A lysine near the C-terminal end of this target is the residue to watch. It brings a positive charge to a surface made largely of greasy helix side chains, with several glutamates close by. A binder here has to cover the grease and still live with the charges. The target is a bacterial HEPN domain-containing protein, and the binder is a nanobody, a single antibody domain that reaches out with three loops, CDR1, CDR2 and CDR3.

Target sequence: MMPHEEWLIKAEHDLQAAVMLKSNSNLLDTSVYHTQQCAEKALKAFLVYHKREIEKTHHLKPLLDACSAIDHEFFILKKDVIFLSPFAAEFRYPGECLIPDESDVMSAITSAEKILYFIKRKFL

Starting nanobody: QVQLQESGGGLVQAGGSLRLSCAASGHSLIFFAVGWFRQAPGKEREFVGAIGRVGDSTSYADSVKDRFTISRDNAKNTVYLEMNNLKPEDTAVYYCAASLRVLVDMRYESPDFYWGQGTQVTVSS

Computed backbone of the complex, before any changes:
Amino acid sequence: MMPHEEWLIKAEHDLQAAVMLKSNSNLLDTSVYHTQQCAEKALKAFLVYHKREIEKTHHLKPLLDACSAIDHEFFILKKDVIFLSPFAAEFRYPGECLIPDESDVMSAITSAEKILYFIKRKFL
Amino acid sequence: QVQLQESGGGLVQAGGSLRLSCAASGHSLIFFAVGWFRQAPGKEREFVGAIGRVGDSTSYADSVKDRFTISRDNAKNTVYLEMNNLKPEDTAVYYCAASLRVLVDMRYESPDFYWGQGTQVTVSS
């Protein structure tokens, strides 16, 4: 299995986890965390495919910028990346609470799937 | 571009068996959910069954449940439809379809599906 494919499989697992967790109102914050992880891993898959160094960051914007430098169509993902960025676990310290509602979770899943699908098509 | 090619169709007597193959080229099927559909003359194309991505979860239309089995061989980049106890009502052109979407319900056709060209199955009485 190629390295970029390993990243894509992990991204798909994160999206599936987000969908499963959506059904439990006590786990909505965990659900959106996985949507951000899906996007992060999908962007990293593209960089790995193009033999770029993967930045030691969980911030989606630098990853999107690196992808856009290779393929300018990635600008179409800008709004989705901005929306998902706050859901990274590293930005959720005690007292810094992002509490999504069900509508936020649905939107996050939609954005993560859009990013994953867009990137997977680049490998066809 | 992923390209799908069905094979294994033919003429068989009622009660017989056939195995259809859906072979892919141009891309690995590990990222695709794959489904089988069929279209009898003068009828709309209908869902037969599907196998999920990476895993082996399967689903089937009620009319073929317990008679048809779908399997995946990722090493051969191929999905199979094993059809047993065939009936004249199973006569149709059989198509495989693939979807790259993670959140897909293969029971319902989508513009995003990649389609094979079809293979004829004819079940005589």
């Amino acid at each position: 299995m190629m390295p970029h494919e390993e990243w894509l499989i992990k991204a798909e697992h994160d999206l599936q986890a987000a969908v499963m967790l959506k059904s439990n109102s006590n786990l909505l914050d965990t659900s959106v965390y996985h949507t951000q992880q899906c996007a992060e891993k999908a962007l990293k898959a593209f960089l790995v495919y193009h033999k770029r160094e993967i930045e030691k960051t969980h911030h989606l914007k630098p990853l999107l910028d690196a992808c856009s430098a290779i393929d300018h169509e990635f600008f179409i993902l800008k709004k989705d990346v901005i929306f998902l960025s706050p859901f990274a676990a590293e930005f959720r310290y005690p007292g810094e609470c992002l509490i999504p509602d069900e509508s936020d979770v649905m939107s996050a899943i939609t954005s993560a799937e859009k990013i994953l699908y867009f990137i997977k098509r680049k490998f066809l | 571009q992923v390209q799908l090619q069905e094979s294994g169709g033919g003429l068989v007597q009622a009660g017989g068996s056939l195995r259809l193959s859906c072979a892919a080229s141009g891309h690995s099927l590990i990222f695709f959910a794959v489904g089988w559909f069929r279209q009898a003359p003068g009828k709309e194309r209908e869902f037969v069954g599907a196998i999920g991505r990476v895993g082996d979860s399967t689903s089937y239309a009620d009319s073929v449940k317990d008679r048809f089995t779908i399997s995946r061989d990722n090493a051969k980049n191929t999905v199979y439809l094993e059809m047993n106890n065939l009936k004249p009502e199973d006569t149709a052109v059989y198509y495989c379809a693939a979807s790259l979407r993670v959140l897909v319900d293969m029971r319902y056709e989508s513009p995003d599906f990649y389609w094979g060209q079809g293979t004829q199955v004819t079940v005589s009485s």

Residues are numbered sequentially along each chain, not by an antibody scheme. Every structure and every binding result below comes from computation, and none has been measured in a laboratory.

The lysine is K120. Around it on the target lie L8, I9, L15, V19, F123 and L124, with the acids E5, E12 and E113. In the starting model, the binder's CDR1 places H27 against L124 and F31 across E5, L8, I9, E12 and K120. In CDR2, R53 forms a salt bridge with E12 but also sits near the like-charged K120. In CDR3, L100 covers Y117, K120, R121 and L124, R101 rests on Y117, V102 meets E12 and L15, and L103 reaches L15, V19 and E113. The backbones of L100 and L103 hydrogen-bond to K120 and E113. This design is the first baseline.

The first variant is H27->W + A33->S + R53->S, and predicted binding is stronger. At the edge of the site, H27 touches only the target's L124, while W27 covers F123 as well. S53 gives up the salt bridge and barely meets E12; position 33 has no steady contact either way. The larger aromatic surface of tryptophan probably suits this greasy corner, though the three swaps are not separated. All three carry forward into the new baseline.

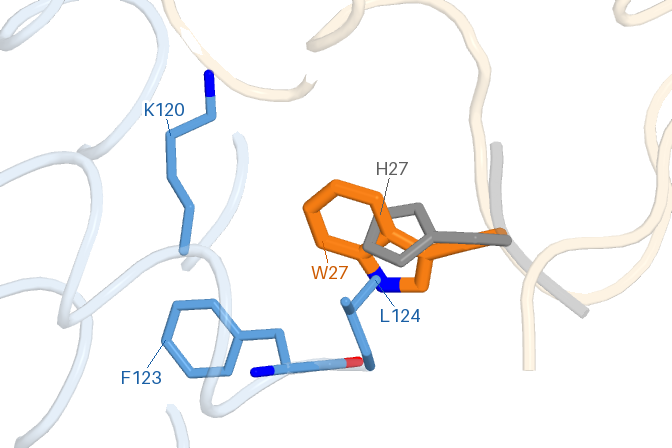
Close-up of H27->W, with the old side chain in gray, the new one in orange, and the target's K120, F123 and L124 in blue. In every panel, a dashed line is a polar contact in that particular model; the text goes by what most predictions agree on, which may be fewer bonds.

Next comes F31->Y + G55->S, which leaves predicted binding about the same. In the baseline, F31 lies on the target's E5, L8 and I9 while its backbone hydrogen-bonds to K120. Y31 keeps that backbone bond, hydrogen-bonds to H4 and shifts its packing to L8, F123 and L124. Position 55 touches nothing steadily. Tyrosine keeps an aromatic ring, which may be why the exchange of contacts comes out even. The baseline stays.

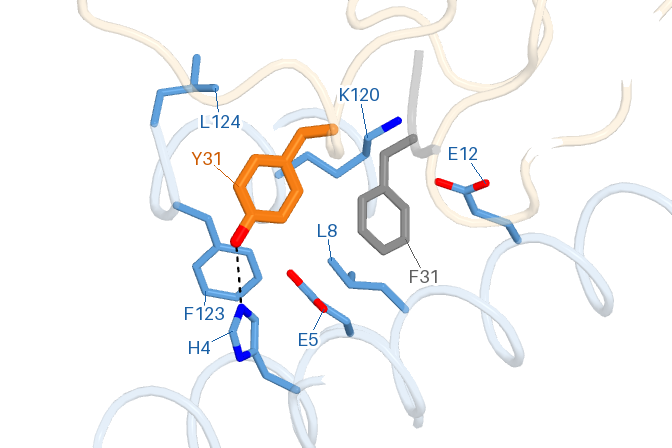
Close-up of F31->Y with the target's H4, E5, L8, E12, K120, F123 and L124.

At the same CDR1 position, S28->H + F31->E makes predicted binding much weaker. S28 barely meets the target's E5, whereas F31 is a central contact. The model no longer places the loop reliably, so new contacts cannot be read. A likely reason is that E31 swaps a greasy ring for a negative charge beside E5 and E12. The baseline is unchanged.

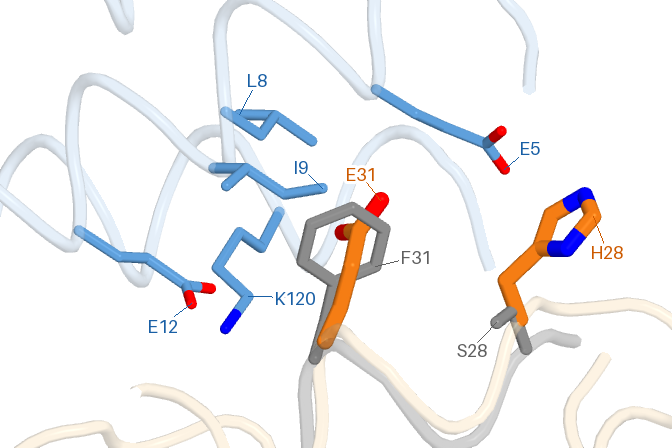
Close-up of F31->E and S28->H with the target's E5, L8, I9, E12 and K120.

In CDR3, the variant L100->A + R101->K has much weaker predicted binding. L100 spans the target's Y117, K120, R121 and L124, and R101 lies on Y117. With both swapped, the model gives no dependable placement. Alanine offers far less greasy surface than leucine, a plausible part of the loss, but the lysine swap came along too. The baseline holds.

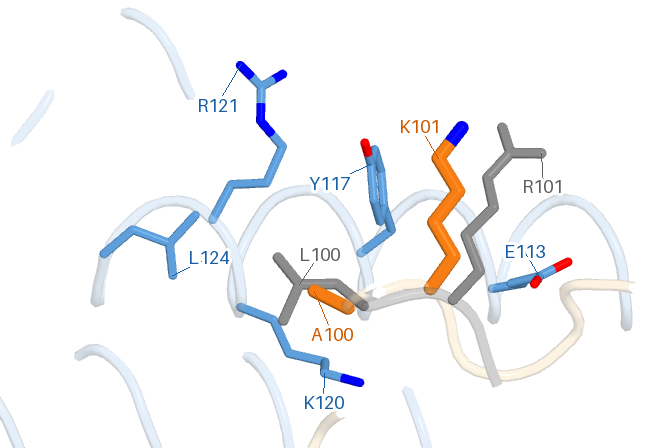
Close-up of L100->A and R101->K, with the variant laid onto the earlier design's pose, and the target's E113, Y117, K120, R121 and L124.

For S28->Y + L100->T, predicted binding is again much weaker, this time with contacts that can be read. Y28 gains packing on the target's E5, and the baseline's W27 also reaches K120. T100 keeps its backbone hydrogen bond to K120 and still touches Y117 and L124, but its side chain no longer packs on K120 or R121. Threonine is shorter and more polar than leucine, which probably costs more than Y28 brings. Neither swap is kept.

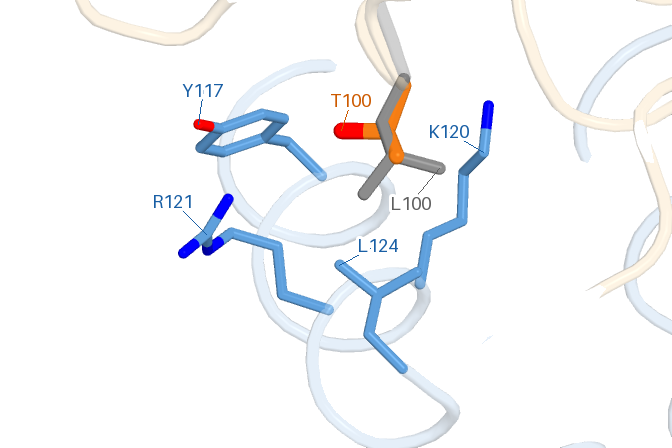
Close-up of L100->T with the target's Y117, K120, R121 and L124.

The variant F32->Q + V102->I also has much weaker predicted binding. F32, in CDR1, barely meets the target's L124; V102, in CDR3, packs between E12 and L15. The model settles on no clear arrangement, so the contacts cannot say which swap matters. Isoleucine is as greasy as valine, only larger, and losing the ring at 32 is an equally open suspect. The baseline remains.

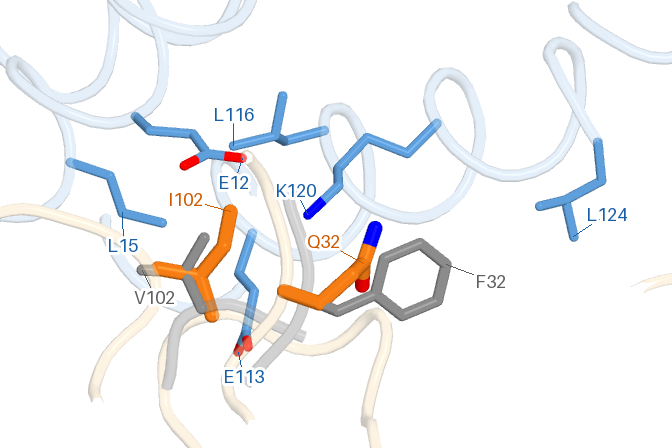
Close-up of V102->I and F32->Q with the target's E12, L15, E113, L116, K120 and L124.

Three swaps come together in F32->Y + L103->Y + D112->L, and predicted binding is much weaker. L103 is the CDR3 side chain that packs on the target's L15, V19 and E113, with a backbone hydrogen bond to E113; D112 only grazes Y117. No reliable new pose emerges. The bulkier, more polar tyrosine may fit poorly where leucine sat, but the trio cannot be untangled. The baseline stands.

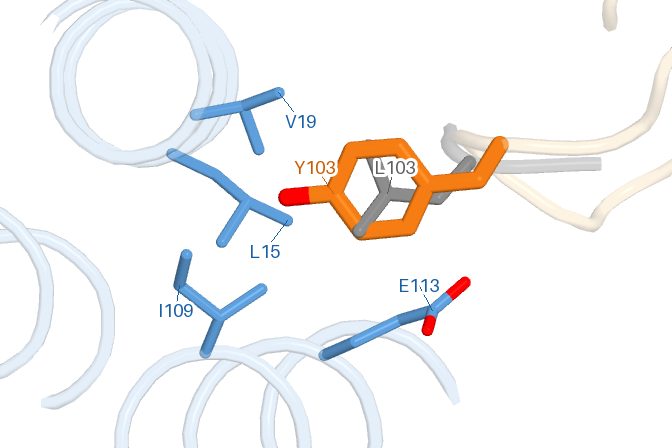
Close-up of L103->Y with the target's L15, V19, I109 and E113.

Back at position 100, L100->Q + V104->A gives much weaker predicted binding. V104 has no steady contact with the target, so attention falls on L100 and its patch of Y117, K120, R121 and L124. Glutamine is about as long as leucine but polar, and that polarity probably suits the patch badly. The model offers no trustworthy new contacts to confirm it. The baseline does not move.

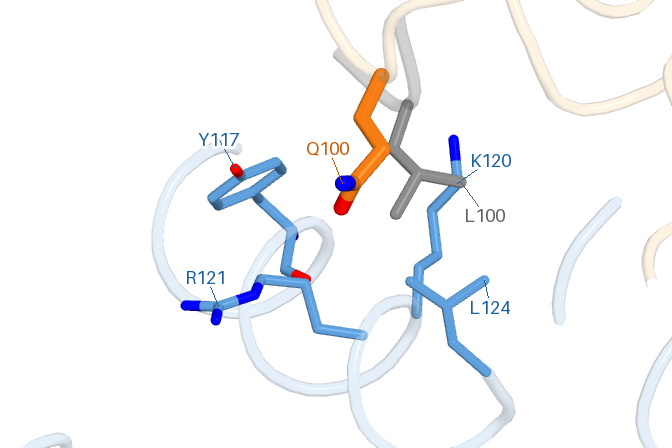
Close-up of L100->Q, with the variant laid onto the earlier design's pose, and the target's Y117, K120, R121 and L124.

A gentler pair, F32->Y + R101->K, still leaves predicted binding weaker. Y32 grazes the target's L124 just as F32 does, and K101 rests on Y117 just as R101 does. Ring and positive charge are both preserved, and the listed contacts do not explain the drop. Neither swap enters the baseline.

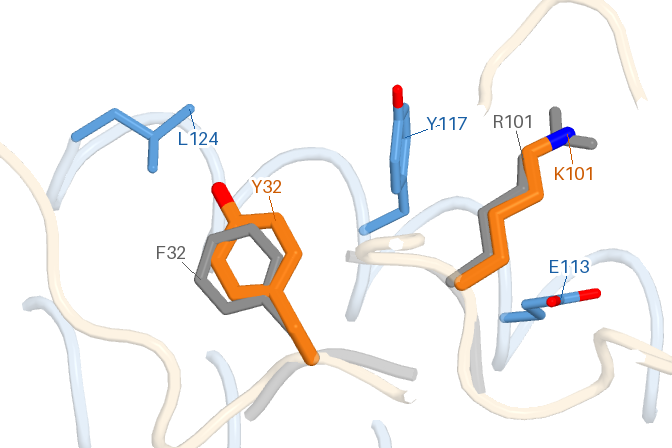
Close-up of R101->K and F32->Y with the target's E113, Y117 and L124.

F31->Y returns with a new partner in F31->Y + D112->G, and predicted binding is weaker. Y31 makes the same contacts as before, including the hydrogen bond to the target's H4. New packing appears from I30 onto E5 and from V102 onto L116, while G112 loses the light touch that D112 has on Y117. Since F31->Y beside G55->S was roughly neutral, suspicion leans toward D112->G, though the pairing itself could matter. The baseline is kept.

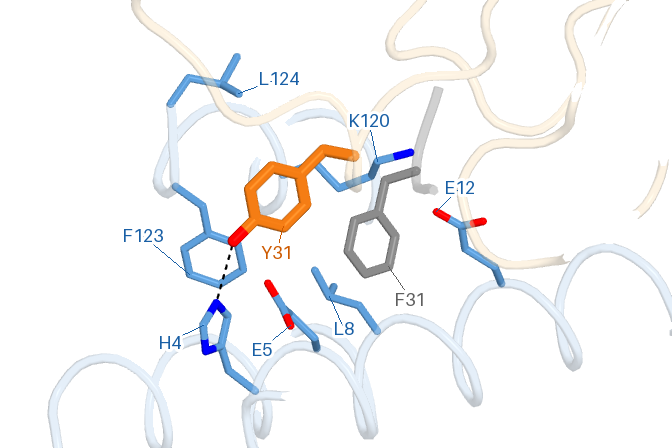
Close-up of F31->Y with the target's H4, E5, L8, E12, K120, F123 and L124.

With F31->R + L103->H, predicted binding is much weaker. Two core side chains change at once: F31, over the target's E5, L8 and I9, and L103, against L15, V19 and E113. The model finds no dependable pose. Arginine could in principle attract the nearby glutamates, but it gives up the aromatic ring, as glutamate did at this position. Histidine is also more polar than leucine, so the blame may be shared. The baseline stays.

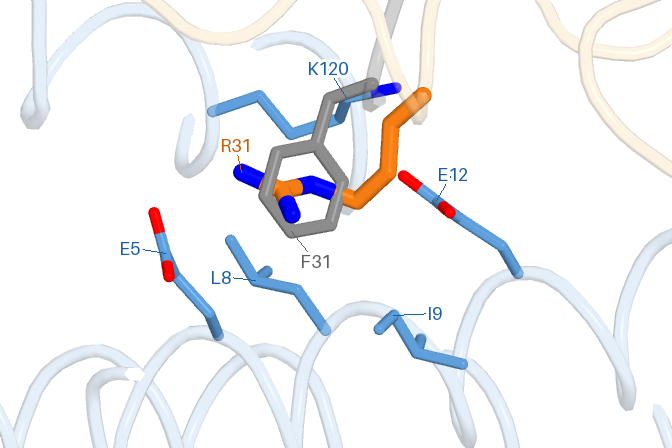
Close-up of F31->R with the target's E5, L8, I9, E12 and K120.

The variant W27->Q + F31->D + S53->R fares no better: predicted binding is much weaker. W27 and F31 both lose their rings, and R53 restores the starting residue near the target's E12. The new placement is unreliable. Removing two aromatic side chains from a greasy surface is the likeliest reason, but no single swap can be blamed. None carries forward.

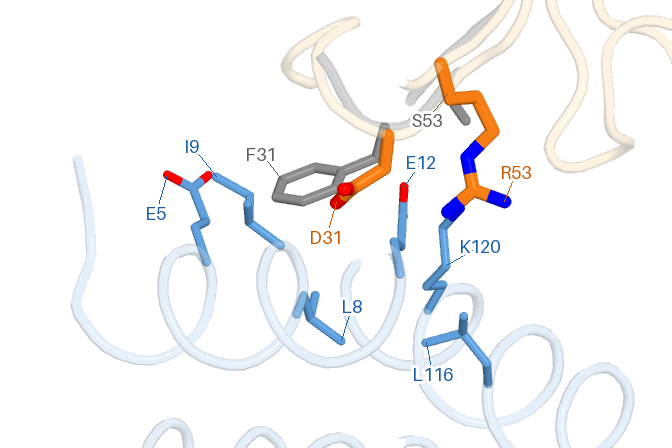
Close-up of F31->D and S53->R, with the variant laid onto the earlier design's pose, and the target's E5, L8, I9, E12, L116 and K120.

W27->H + I30->R + L103->N makes predicted binding weaker. H27 keeps the target's L124 but loses F123. R30 packs on I9, which I30 barely touches. N103 hydrogen-bonds to E113 but loses its packing on L15 and V19, while V102 gains L116. Trading greasy contact for a polar one is a reasonable explanation, shared between positions 27 and 103. The baseline is unchanged.

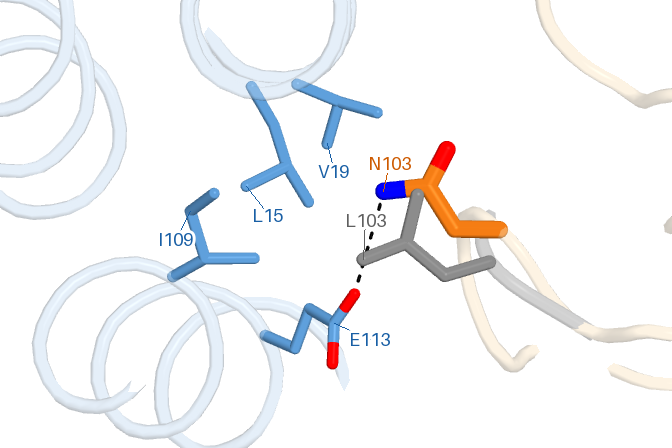
Close-up of L103->N with the target's L15, V19, I109 and E113.

I30->R appears again in I30->R + V54->I, and predicted binding is stronger. R30 barely touches the target's I9. In CDR2, I54 packs on E12 and Q16 but no longer on H13, and W27 now reaches K120. These modest changes do not fully explain the gain, and the two swaps are not separated. Both join the baseline.

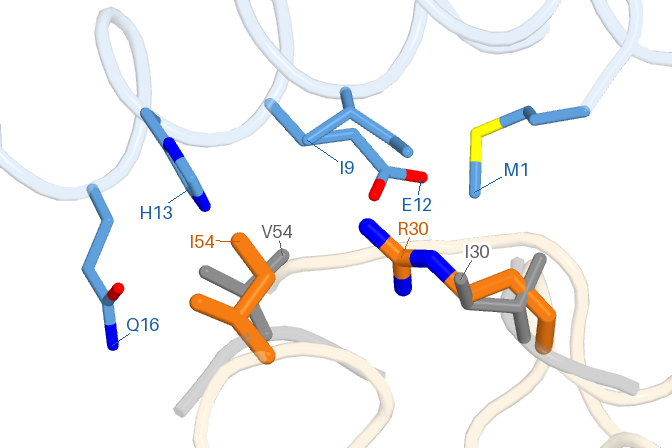
Close-up of V54->I and I30->R with the target's M1, I9, E12, H13 and Q16.

Against this new baseline, W27->H + F113->A gives much weaker predicted binding. W27 now covers the target's L8, K120, F123 and L124; H27 keeps only L124. F31 and F32 pick up packing on K120 and L124, but the backbone of L103 loses its bond to E113. Position 113 has no steady target contact in either form. The smaller, more polar ring at 27 probably contributes, though F113->A could act through the loop's shape. The baseline stays.

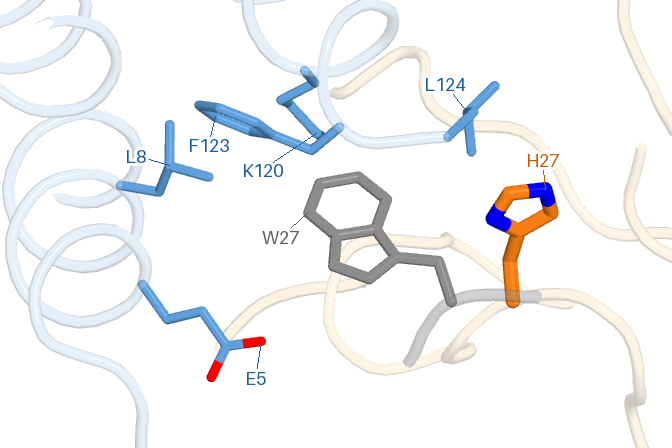
Close-up of W27->H with the target's E5, L8, K120, F123 and L124.

Away from the contact surface, L29->I + Y108->K makes predicted binding stronger. Residue 29 is in CDR1 and residue 108 in CDR3, and neither touches the target steadily before or after. The contacts therefore do not explain the gain. Both swaps are carried into the baseline.

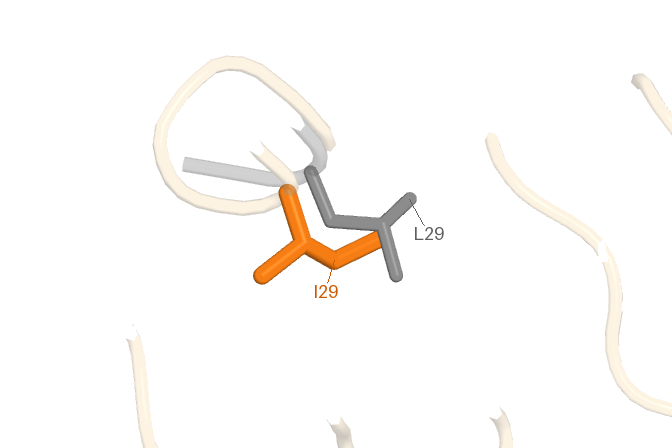
Close-up of L29->I, with no target residue near enough to be drawn.

R101->H + V102->H adds hydrogen bonds, yet predicted binding is much weaker. H101 bonds to the target's E113 and still packs on Y117. H102 bonds to E12 and K120, packs on E12, L15 and L116, and its backbone bonds to E113. Meanwhile L103 loses its packing on L15 and V19 and its own backbone bond to E113. The added polar contacts probably do not repay that lost greasy contact. The baseline holds.

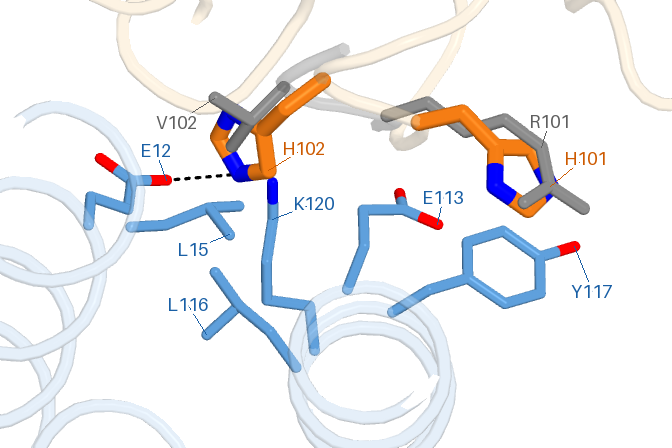
Close-up of V102->H and R101->H with the target's E12, L15, E113, L116, Y117 and K120.

For F31->T + L103->Y, predicted binding is much weaker. T31 removes the ring that rests on the target's E5, L8 and I9, and Y103 replaces the leucine against L15, V19 and E113. The model gives no dependable new pose. Losing the aromatic ring at 31 is a likely factor, but Y103 may share the blame. Neither swap is adopted.

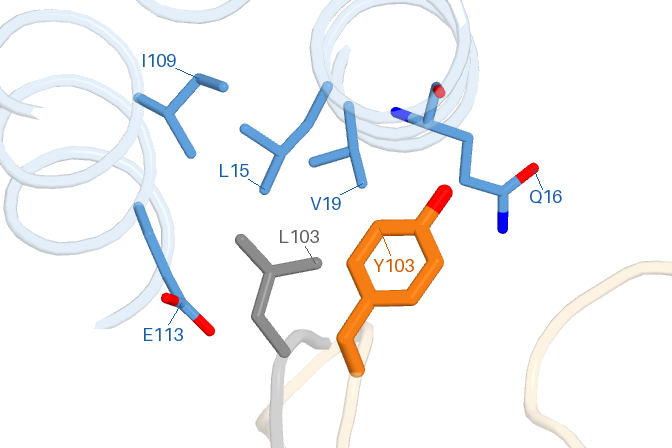
Close-up of L103->Y with the target's L15, Q16, V19, I109 and E113.

That was the last variant, so the best design overall is the baseline carrying H27->W, A33->S, R53->S, I30->R, V54->I, L29->I and Y108->K. Its predicted binding is much stronger than the starting design's. In its model, W27 also hydrogen-bonds to the target's E5, D112 hydrogen-bonds to Y117, and Y114 packs on L124.

Final nanobody: QVQLQESGGGLVQAGGSLRLSCAASGWSIRFFSVGWFRQAPGKEREFVGAIGSIGDSTSYADSVKDRFTISRDNAKNTVYLEMNNLKPEDTAVYYCAASLRVLVDMRKESPDFYWGQGTQVTVSS

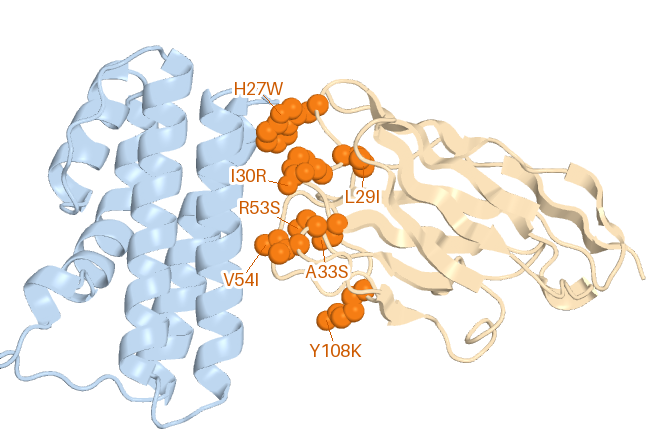
The whole final complex, with the target in pale blue, the binder in pale orange, and side chains that differ from the start as orange spheres.

What does this target want from a binder? The predictions favor a greasy, aromatic CDR1 set against L8, I9, F123 and L124 of the target. At binder position 27 they favor tryptophan, and every variant that removes it is weaker, always in company with other swaps. Position 31 needs an aromatic ring: phenylalanine is kept, tyrosine is roughly neutral in one pairing, and glutamate, aspartate, arginine and threonine all sit in much weaker variants.

In CDR3, the predictions favor leucine at 100, over Y117, K120, R121 and L124, and leucine at 103, against L15, V19 and E113. Every replacement tried at either position came with weaker predicted binding, though never alone. Valine at 102 and arginine at 101 are also best left in place, on less certain grounds, and D112 seems worth keeping. In CDR2, isoleucine at 54 belongs to a stronger variant, as does arginine at 30, but their shares are unknown.

What to avoid is trading the central greasy side chains for polar or charged ones, even when new hydrogen bonds appear in the model. Finally, a swap with no target contact can still accompany a change in predicted binding, so a contact list is a guide to this site and not a full account of it.